# Antibody substitutions against a DUF1993 domain-containing protein

Target sequence: MLQARLFPDMFPLVRQVQIAADFSKGIASRLAGAEVPSWPDTEVSFADLQALIAKALAHIGSFEPEQFDSSESREIVLRPGTPKEKKLTAGAYLLHYGLPQFFFHVTTTYAILRHNGVEVGKRDYMGAY

Starting Fv, numbered sequentially along each chain: VH: QVQLVQSGAEVKKPGASVKVSCKASGYAFTDHAIHWVRQAPGQGLEWIGKIFNRDGRTHFNQKFEDRATLTVDRSTSTVYMELSSLRSEDTAVYYCAKRSIGFFGYWGQGTTVTVSS VL: DIQMTQSPSSLSASVGDRVTITCRTSGNVKGYLAWYQQKPGKAPKLLIYNAKNLMDAVPSRFSGSGSGTDYTLTISSLQPEDFATYYCQHSGYYPATFGGGTKVEIK

Backbone model:
């Protein structure tokens, strides 16, 4: 199942989870004014992916709330020093790049699981609110 | 792996000061804060304050604000907590701690400070 | 300041018993509440975050529940290693405050 794809030219399940975790880590780090850590893509099991998710949650929750107070004035620079460098306001970064990317991969993860017969629904995706 | 290692036990007289160190390793130290919490014998936990490791900015529990000083040595990844004008009621175990998952996921081993005449 | 009231302050129970500890807050902490276990001579250990989520490697006999101002830690089948003092803590307001603790003694 980890190598299952929603369509042949889309990333497999394992990669979808890895990318979702990377975006969650990157959003929190950049908006907190912190360095974005580099995590190797070494996961080969569901247990490895659970550990990756736990690591991302621990990282996000390691920041103090005050680190985000000035984030709206912060310029976010993606791929600095390269031809693909992009400079965004924090708001544009969060709302038009970071969150859309994160939710794309979370939704694709859900879709691959559902498509392969795992009994998950929209209620499971949304969780408690 | 995140580790917080504190300096050893201290015995002080009333009116003196004490300085406890907390050396951090295993993470991007300057991107985070260190918190201090104490526990008097047979008592609960009491938050003293925190320091932001990058710039040394602090936030204190009002109870300690005029006697506690927090400093950071970024070159050694070490935070110091100093408590002045010690009284017998300051006898406690002093802990440093780091946030994980929104709460204190990592703790130092504790430093016993005894204030007696 | 948010006041944290734990009850009971202490209890004695046998191995295998179900143990329930409560934490009431003076204001709505919206589930931003943690539970810690502390054994004598040791630093506190984070067990549960955001009211109901277990930390890694915490046994499934531990559970948390509650919302608003009322929260509960439950140990479904008490084990000898669960002899400890338990504290609740909120993280939504300054100063961070802890409950007064509940000492669990094994008969």
């Amino acid at each position: 199942m980890l190598q299952a794809r929603l369509f042949p030219d889309m990333f497999p399940l394992v990669r979808q989870v890895q990318i979702a975790a990377d975006f969650s880590k990157g959003i929190a780090s950049r908006l907190a004014g912190a360095e974005v850590p580099s995590w190797p893509d070494t996961e080969v099991s569901f247990a490895d992916l659970q550990a990756l998710i736990a690591k991302a949650l621990a990282h996000i929750g390691s920041f103090e709330p005050e680190q985000f107070d000035s984030s709206e004035s912060r310029e976010i620079v993606l791929r600095p020093g390269t031809p693909k460098e992009k400079k965004l306001t924090a708001g544009a970064y969060l709302l038009h790049y970071g969150l859309p990317q994160f939710f794309f991969h979370v939704t694709t993860t859900y879709a691959i699981l559902r498509h392969n017969g795992v009994e998950v629904g929209k209620r499971d995706y949304m969780g408690a609110y | 792996q995140v580790q917080l290692v504190q300096s050893g036990a201290e015995v002080k007289k009333p009116g003196a000061s004490v300085k406890v160190s907390c050396k951090a390793s295993g993470y991007a130290f300057t991107d985070h804060a260190i918190h201090w919490v104490r526990q008097a014998p047979g008592q609960g936990l009491e938050w003293i304050g925190k320091i932001f490791n990058r710039d040394g900015r602090t936030h204190f529990n009002q109870k300690f604000e005029d006697r506690a000083t927090l400093t950071v040595d970024r070159s050694t990844s070490t935070v110091y907590m100093e408590l002045s004008s010690l009284r017998s009621e300051d006898t406690a175990v002093y802990y440093c701690a780091k946030r994980s998952i929104g709460f204190f996921g990592y703790w130092g081993q504790g430093t016993t400070v005894t204030v007696s005449s | 300041d948010i006041q944290m009231t734990q009850s009971p302050s202490s209890l004695s129970a046998s191995v295998g018993d179900r143990v329930t500890i409560t934490c009431r807050t003076s204001g709505n902490v919206k589930g931003y509440l943690a539970w810690y276990q502390q054994k004598p001579g040791k630093a506190p250990k984070l067990l549960i975050y955001n009211a109901k989520n277990l930390m890694d490697a915490v046994p499934s006999r531990f559970s948390g529940s509650g919302s608003g101002t009322d929260y509960t830690l439950t140990i479904s089948s008490l084990q000898p290693e669960d002899f400890a003092t338990y504290y609740c803590q909120h993280s939504g307001y300054y100063p961070a405050t802890f409950g007064g603790g509940t000492k669990v003694e094994i008969k």

All structures and outcomes here are computed predictions, and none has been measured experimentally.

## Heavy CDR-H1 and CDR-H3

The first mutant carries heavy H32S. His32, in CDR-H1, hydrogen-bonds to the backbone of target Ser62 and lies against Ser62 and Phe63. Should H32S be adopted, the target is predicted to be held far more weakly than by the template, meaning the best design so far. No reliable complex emerges, perhaps because serine is too short to replace the ring.

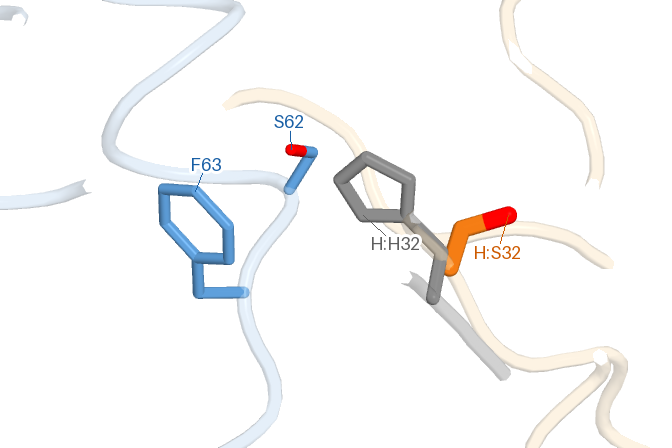
Heavy H32S beside target Ser62 and Phe63, with the old side chain gray, the new one orange and target residues blue. These views use one predicted model apiece and draw its polar contacts as dashes; the text follows the consensus of the predictions, so the two can differ.

Heavy R99F changes CDR-H3. Arg99 forms a salt bridge with target Glu64, hydrogen-bonds to the Phe63 backbone and presses against Ser62 and Glu64. Due to R99F, the modelled interaction is severely undermined. The binding mode becomes uncertain, probably because phenylalanine offers bulk without a charge to pair with Glu64.

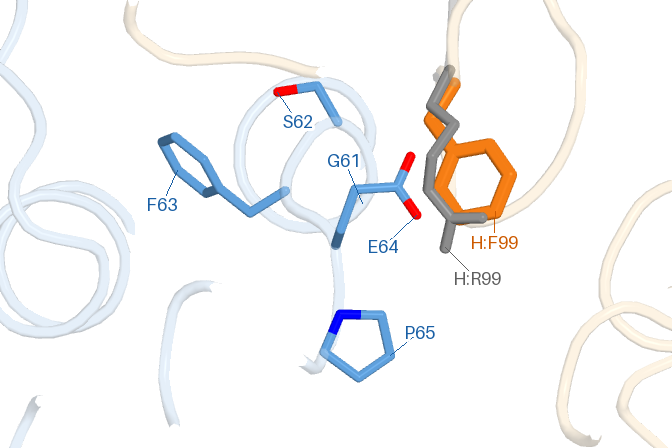
Heavy R99F with target Gly61 through Pro65.

Heavy R99S replaces the same partner of Glu64 with a small polar residue. Under R99S, predicted binding is much worse. Again no convincing complex forms, suggesting that a hydroxyl cannot match arginine's reach and charge.

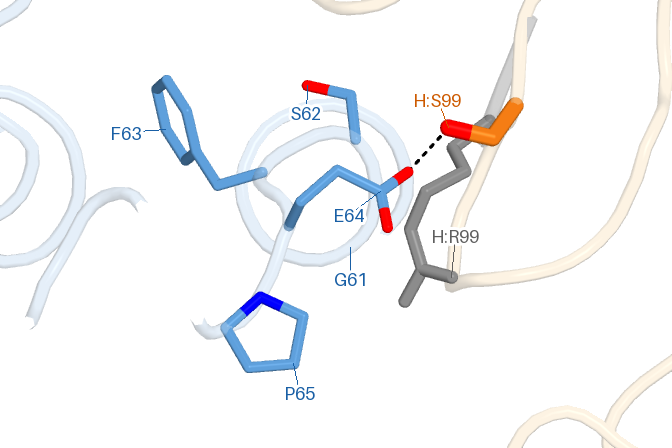
Heavy R99S with target Gly61 through Pro65.

Heavy I101K/light Y49N alters CDR-H3 and the light framework. Ile101 rests on Leu57 and Ala58 of a target helix, while Tyr49 grazes Leu57. Should this pair be adopted, the target is expected to be held far more weakly. The Fv finds no dependable placement. Lysine may suit this nonpolar patch poorly, but the two effects cannot be separated.

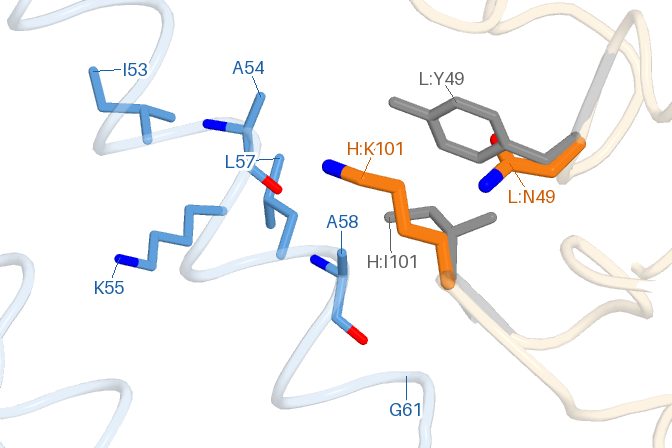
Heavy I101K/light Y49N, laid onto the template's pose, near target Ala54, Leu57 and Ala58.

Heavy K98W/S100Y puts two aromatic rings into CDR-H3. Lys98 only brushes target Ser62, and Ser100 skims Ala58, Gly61 and Ser62. Due to K98W/S100Y, the computed interaction is badly undermined. No trustworthy structure results; either ring might crowd the helix or distort the loop.

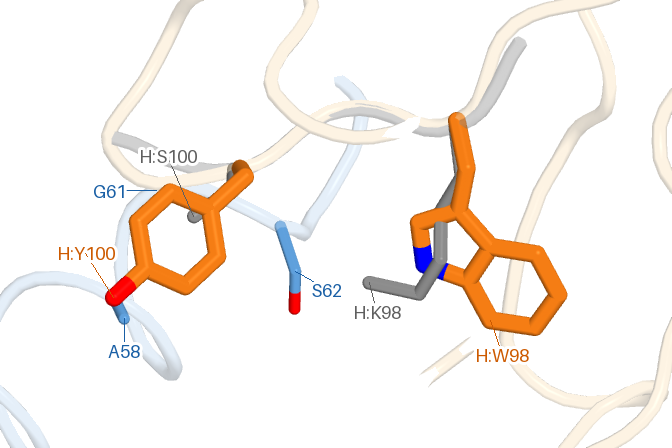
Heavy K98W/S100Y beside target Ala58, Gly61 and Ser62.

## Edges of the interface

Heavy R54K/light Y94R changes CDR-H2 and CDR-L3. Arg54 hardly reaches target Gly33, while Tyr94 lies against Glu66 and hydrogen-bonds to it. Under this pair, predicted binding is better, and the mutant becomes the template. Lys54 hydrogen-bonds to the Gly33 backbone, and Arg94 meets Pro65 and forms salt bridges with Glu66 and Asp69. Heavy His59 gains a hydrogen bond to Glu66, while heavy Lys50 loses some contact with Glu64. Either substitution could account for the gain.

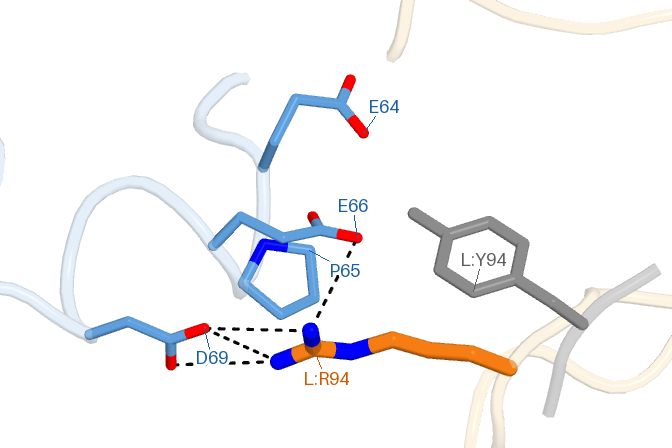
Light Y94R with target Glu64, Pro65, Glu66 and Asp69.

Heavy S100A removes the hydroxyl from the serine that skims target Ala58, Gly61 and Ser62. Should S100A be adopted, the model has the target held more weakly. Alanine makes the same faint contacts, so these do not explain the loss.

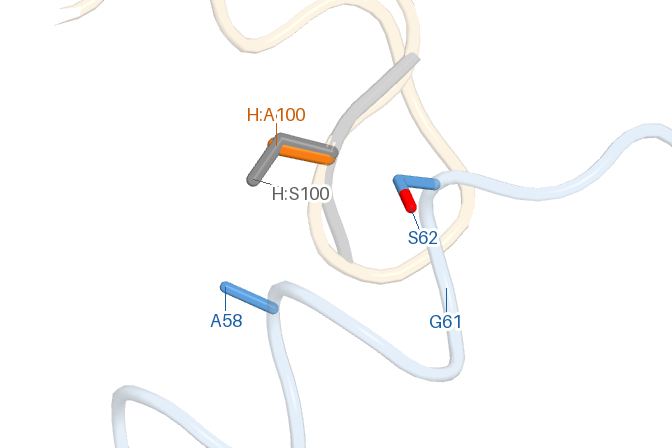
Heavy S100A beside target Ala58, Gly61 and Ser62.

Light R94L replaces the arginine paired with target Glu66 and Asp69. Due to R94L, the predicted interaction is essentially undisturbed, and the template keeps Arg94. Leucine makes no lasting contact, but light Tyr93 settles against Pro65 and Glu66. Heavy Arg99 trades its Phe63 hydrogen bond for contact with Gly61. The Arg94 salt bridges appear dispensable, perhaps because the neighboring tyrosine compensates.

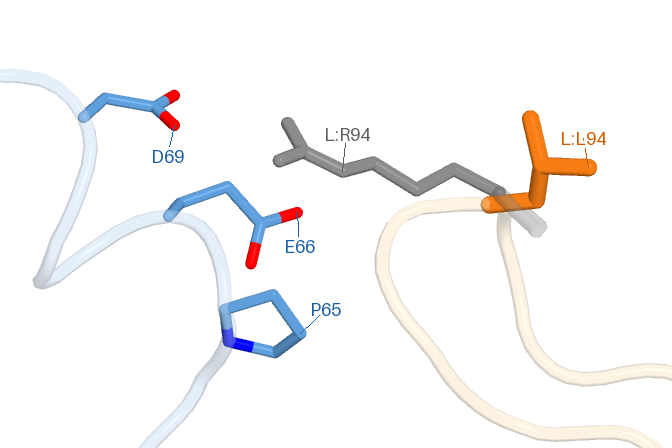
Light R94L with target Pro65, Glu66 and Asp69.

## Around target Glu64 and Glu66

Heavy R99H/light R94Y replaces the arginines paired with target Glu64 and with Glu66 and Asp69, respectively. Under this combination, modelled binding is far worse. No credible complex is found. Since the starting Fv accommodates Tyr94, the likelier cause is histidine, which is shorter than arginine and mostly uncharged.

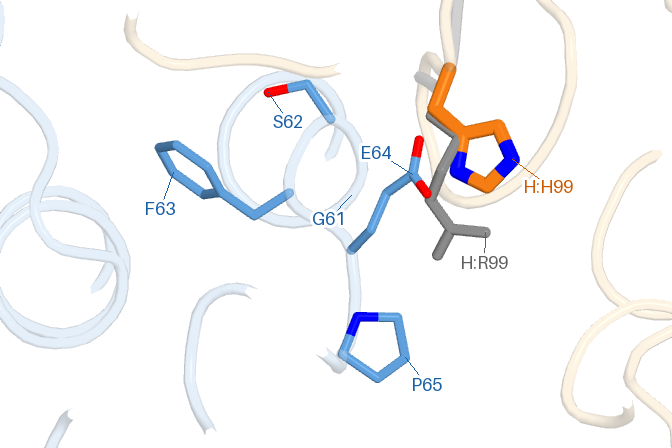
Heavy R99H with target Gly61 through Pro65.

Light R94S shortens the residue that spans target Pro65, Glu66 and Asp69. Should R94S be adopted, the target is predicted to be held more tightly, so this mutant becomes the template. Ser94 hydrogen-bonds to Glu66. Heavy Arg99 again exchanges its Phe63 bond for contact with Gly61, and heavy Ile101 loses touch with Ala58. A compact residue may simply fit more easily here than a long one.

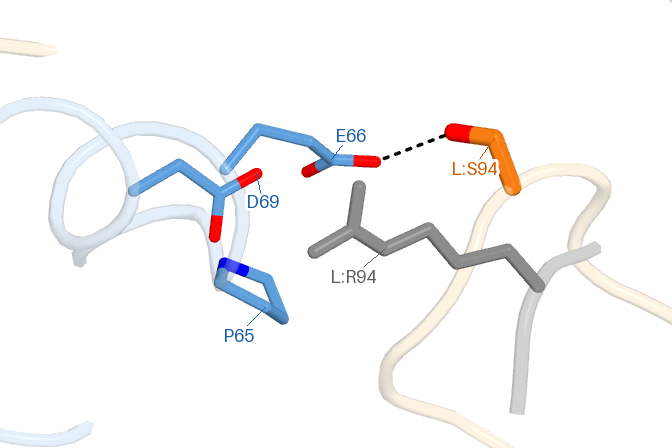
Light R94S with target Pro65, Glu66 and Asp69.

The next mutant is heavy D31S/light S94N. Asp31, in CDR-H1, rests on target Ala34, hydrogen-bonds to the Glu35 backbone and bonds through its own backbone to Gln67; Ser94 bonds to Glu66. Due to this pair, the computed interaction is undermined. Ser31 retains only the Gln67 bond and Asn94 has no stable partner, although heavy Ile101 regains Ala58. Losses on either chain could be responsible.

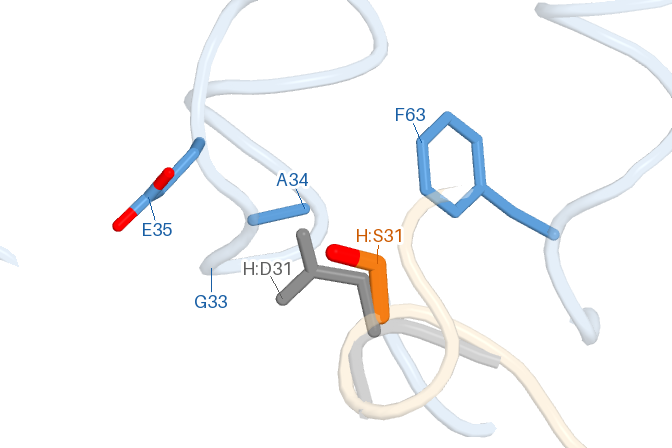
Heavy D31S with target Gly33, Ala34, Glu35 and Phe63.

Heavy H32T/R99Y replaces both the histidine against target Ser62 and Phe63 and the arginine paired with Glu64. Under H32T/R99Y, binding is expected to be much worse. The Fv shifts, Thr32 scarcely meets Ser62, and heavy Asp31 loses its Glu35 bond. Tyr99 touches Ser62 and Glu64 but forms no salt bridge. Both substitutions plausibly contribute.

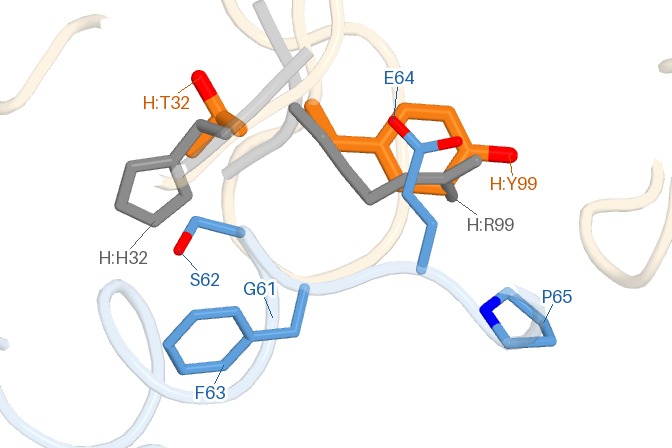
Heavy H32T/R99Y with target Gly61 through Pro65.

## The target helix and the turn beyond it

Heavy I101F enlarges a CDR-H3 residue that now rests only on target Leu57. Should I101F be adopted, the target is predicted to be held more tightly, and the mutant takes over as template. Phe101 covers Ala54, Leu57 and Ala58, while heavy Arg99 gives up its Gly61 contact. The small alanines probably leave room for a broad ring to bury more nonpolar surface.

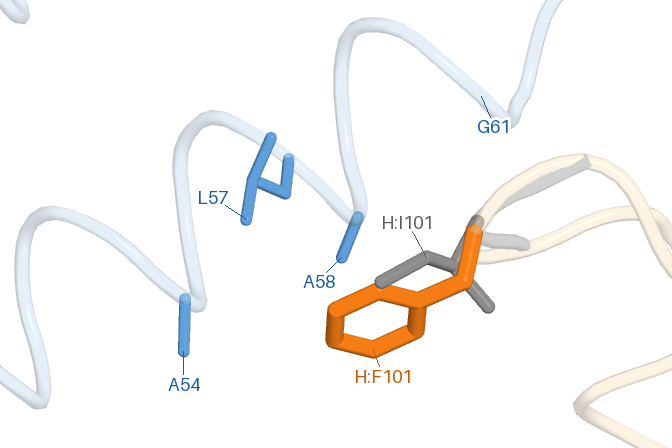
Heavy I101F with target Ala54, Leu57, Ala58 and Gly61.

Heavy A33L/F52M alters CDR-H1 and CDR-H2. Ala33 sits against target Glu64, and Phe52 covers Glu64, Glu66 and Gln67. Due to A33L/F52M, the modelled interaction is undermined. Leu33 extends to Gln67, but Met52 misses Glu64. Heavy His32 loses its backbone bond and packing with Ser62, and heavy His59 its bond to Glu66. Added bulk at 33 or the missing ring at 52 may unsettle these neighbors.

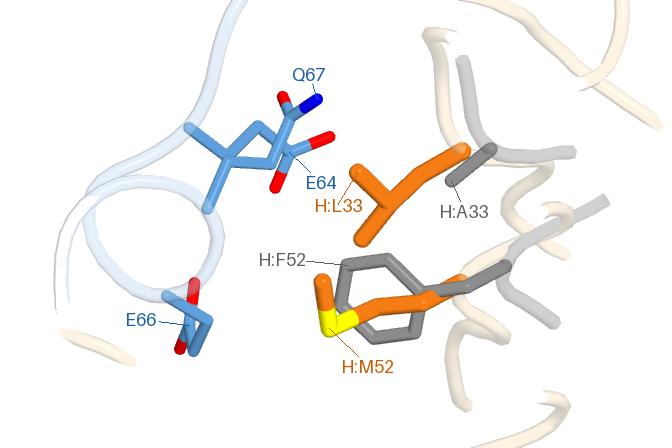
Heavy A33L/F52M with target Glu64, Glu66 and Gln67.

Heavy R99Y now appears alone, replacing the arginine that touches target Ser62 and pairs with Glu64. Under R99Y, predicted binding is far worse. Tyrosine still touches both residues, but the salt bridge disappears and the Fv shifts. Heavy His59 loses its Glu66 bond, and light Tyr93 leaves Pro65 and Glu66. Every replacement tried here suggests that a long, positive side chain anchors the complex.

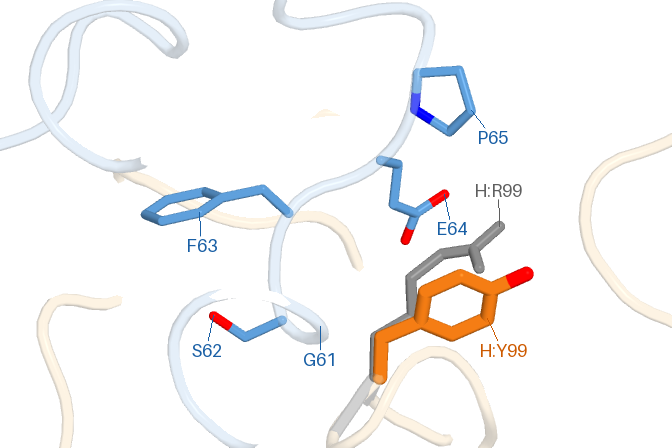
Heavy R99Y with target Gly61 through Pro65.

Light S94V replaces a serine that, in this template, hydrogen-bonds to target Glu66 through both side chain and backbone. Should S94V be adopted, the target is expected to be held about equally tightly, and Ser94 stays. Valine only grazes Glu66, so compactness may matter more here than hydrogen bonding.

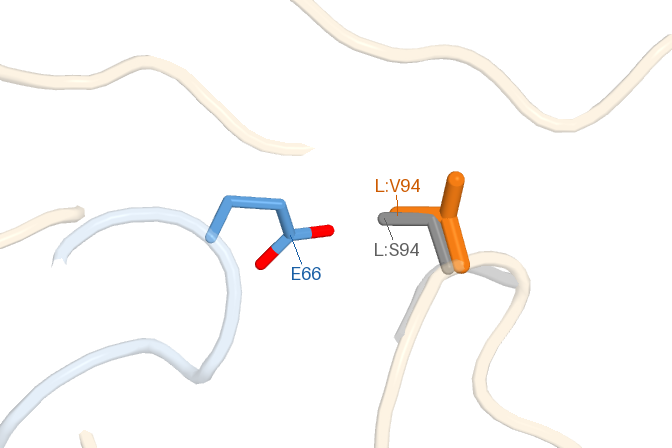
Light S94V beside target Glu66.

Heavy A33R puts a positive charge in place of the methyl group against target Glu64. Due to A33R, the predicted interaction is severely undermined. No reliable complex forms. Despite the complementary charge, arginine probably lacks room, since heavy His35, Lys50 and Arg99 already surround Glu64.

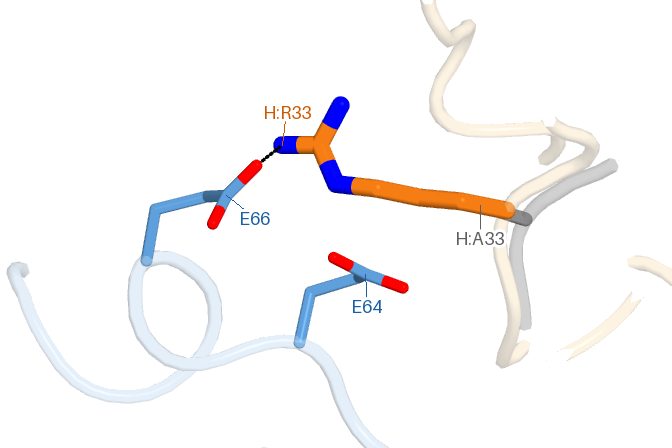
Heavy A33R with target Glu64 and Glu66.

## What the target wants from a binder

The best design carries heavy R54K/I101F and light Y94S. It is predicted to bind far better than the starting Fv, with a confidently modelled interface.

Final Fv: VH: QVQLVQSGAEVKKPGASVKVSCKASGYAFTDHAIHWVRQAPGQGLEWIGKIFNKDGRTHFNQKFEDRATLTVDRSTSTVYMELSSLRSEDTAVYYCAKRSFGFFGYWGQGTTVTVSS VL: DIQMTQSPSSLSASVGDRVTITCRTSGNVKGYLAWYQQKPGKAPKLLIYNAKNLMDAVPSRFSGSGSGTDYTLTISSLQPEDFATYYCQHSGYSPATFGGGTKVEIK

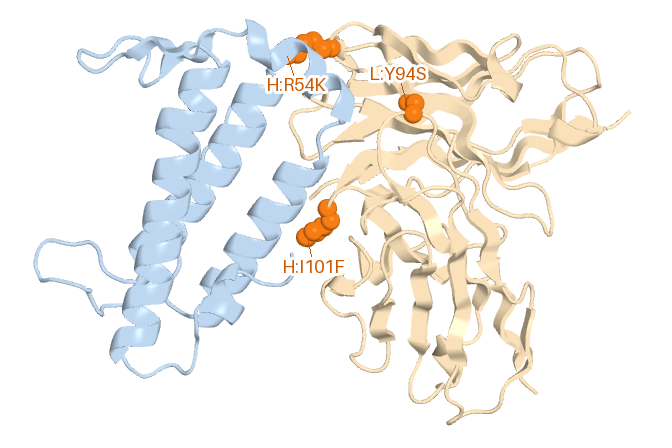
The final complex, with the target pale blue, the Fv pale orange and side chains that differ from the start as orange spheres.

The predictions favor an interface centered on target Glu64, with salt bridges from heavy Arg99 and Lys50, a hydrogen bond from heavy His35 and a small alanine at heavy 33. They favor histidine at heavy 32 against target Ser62 and Phe63, and a broad nonpolar ring at heavy 101 over Ala54, Leu57 and Ala58. Heavy Ser100 is preferred to alanine, and heavy Gly102 bonds backbone to backbone with target Gly61.

Around target Glu66, the models support a compact residue at light 94, serine or valine, alongside light Tyr93 and heavy His59. Heavy Asp31, Phe52 and Lys54 also make useful-looking contacts, though none is changed on its own.

The predictions disfavor replacing heavy Arg99, shrinking heavy His32 or enlarging heavy Ala33. Paired substitutions also caution against charge at heavy 101 and bulk at heavy 98 and 100. Positive charge near this acidic surface appears to help only where it fits.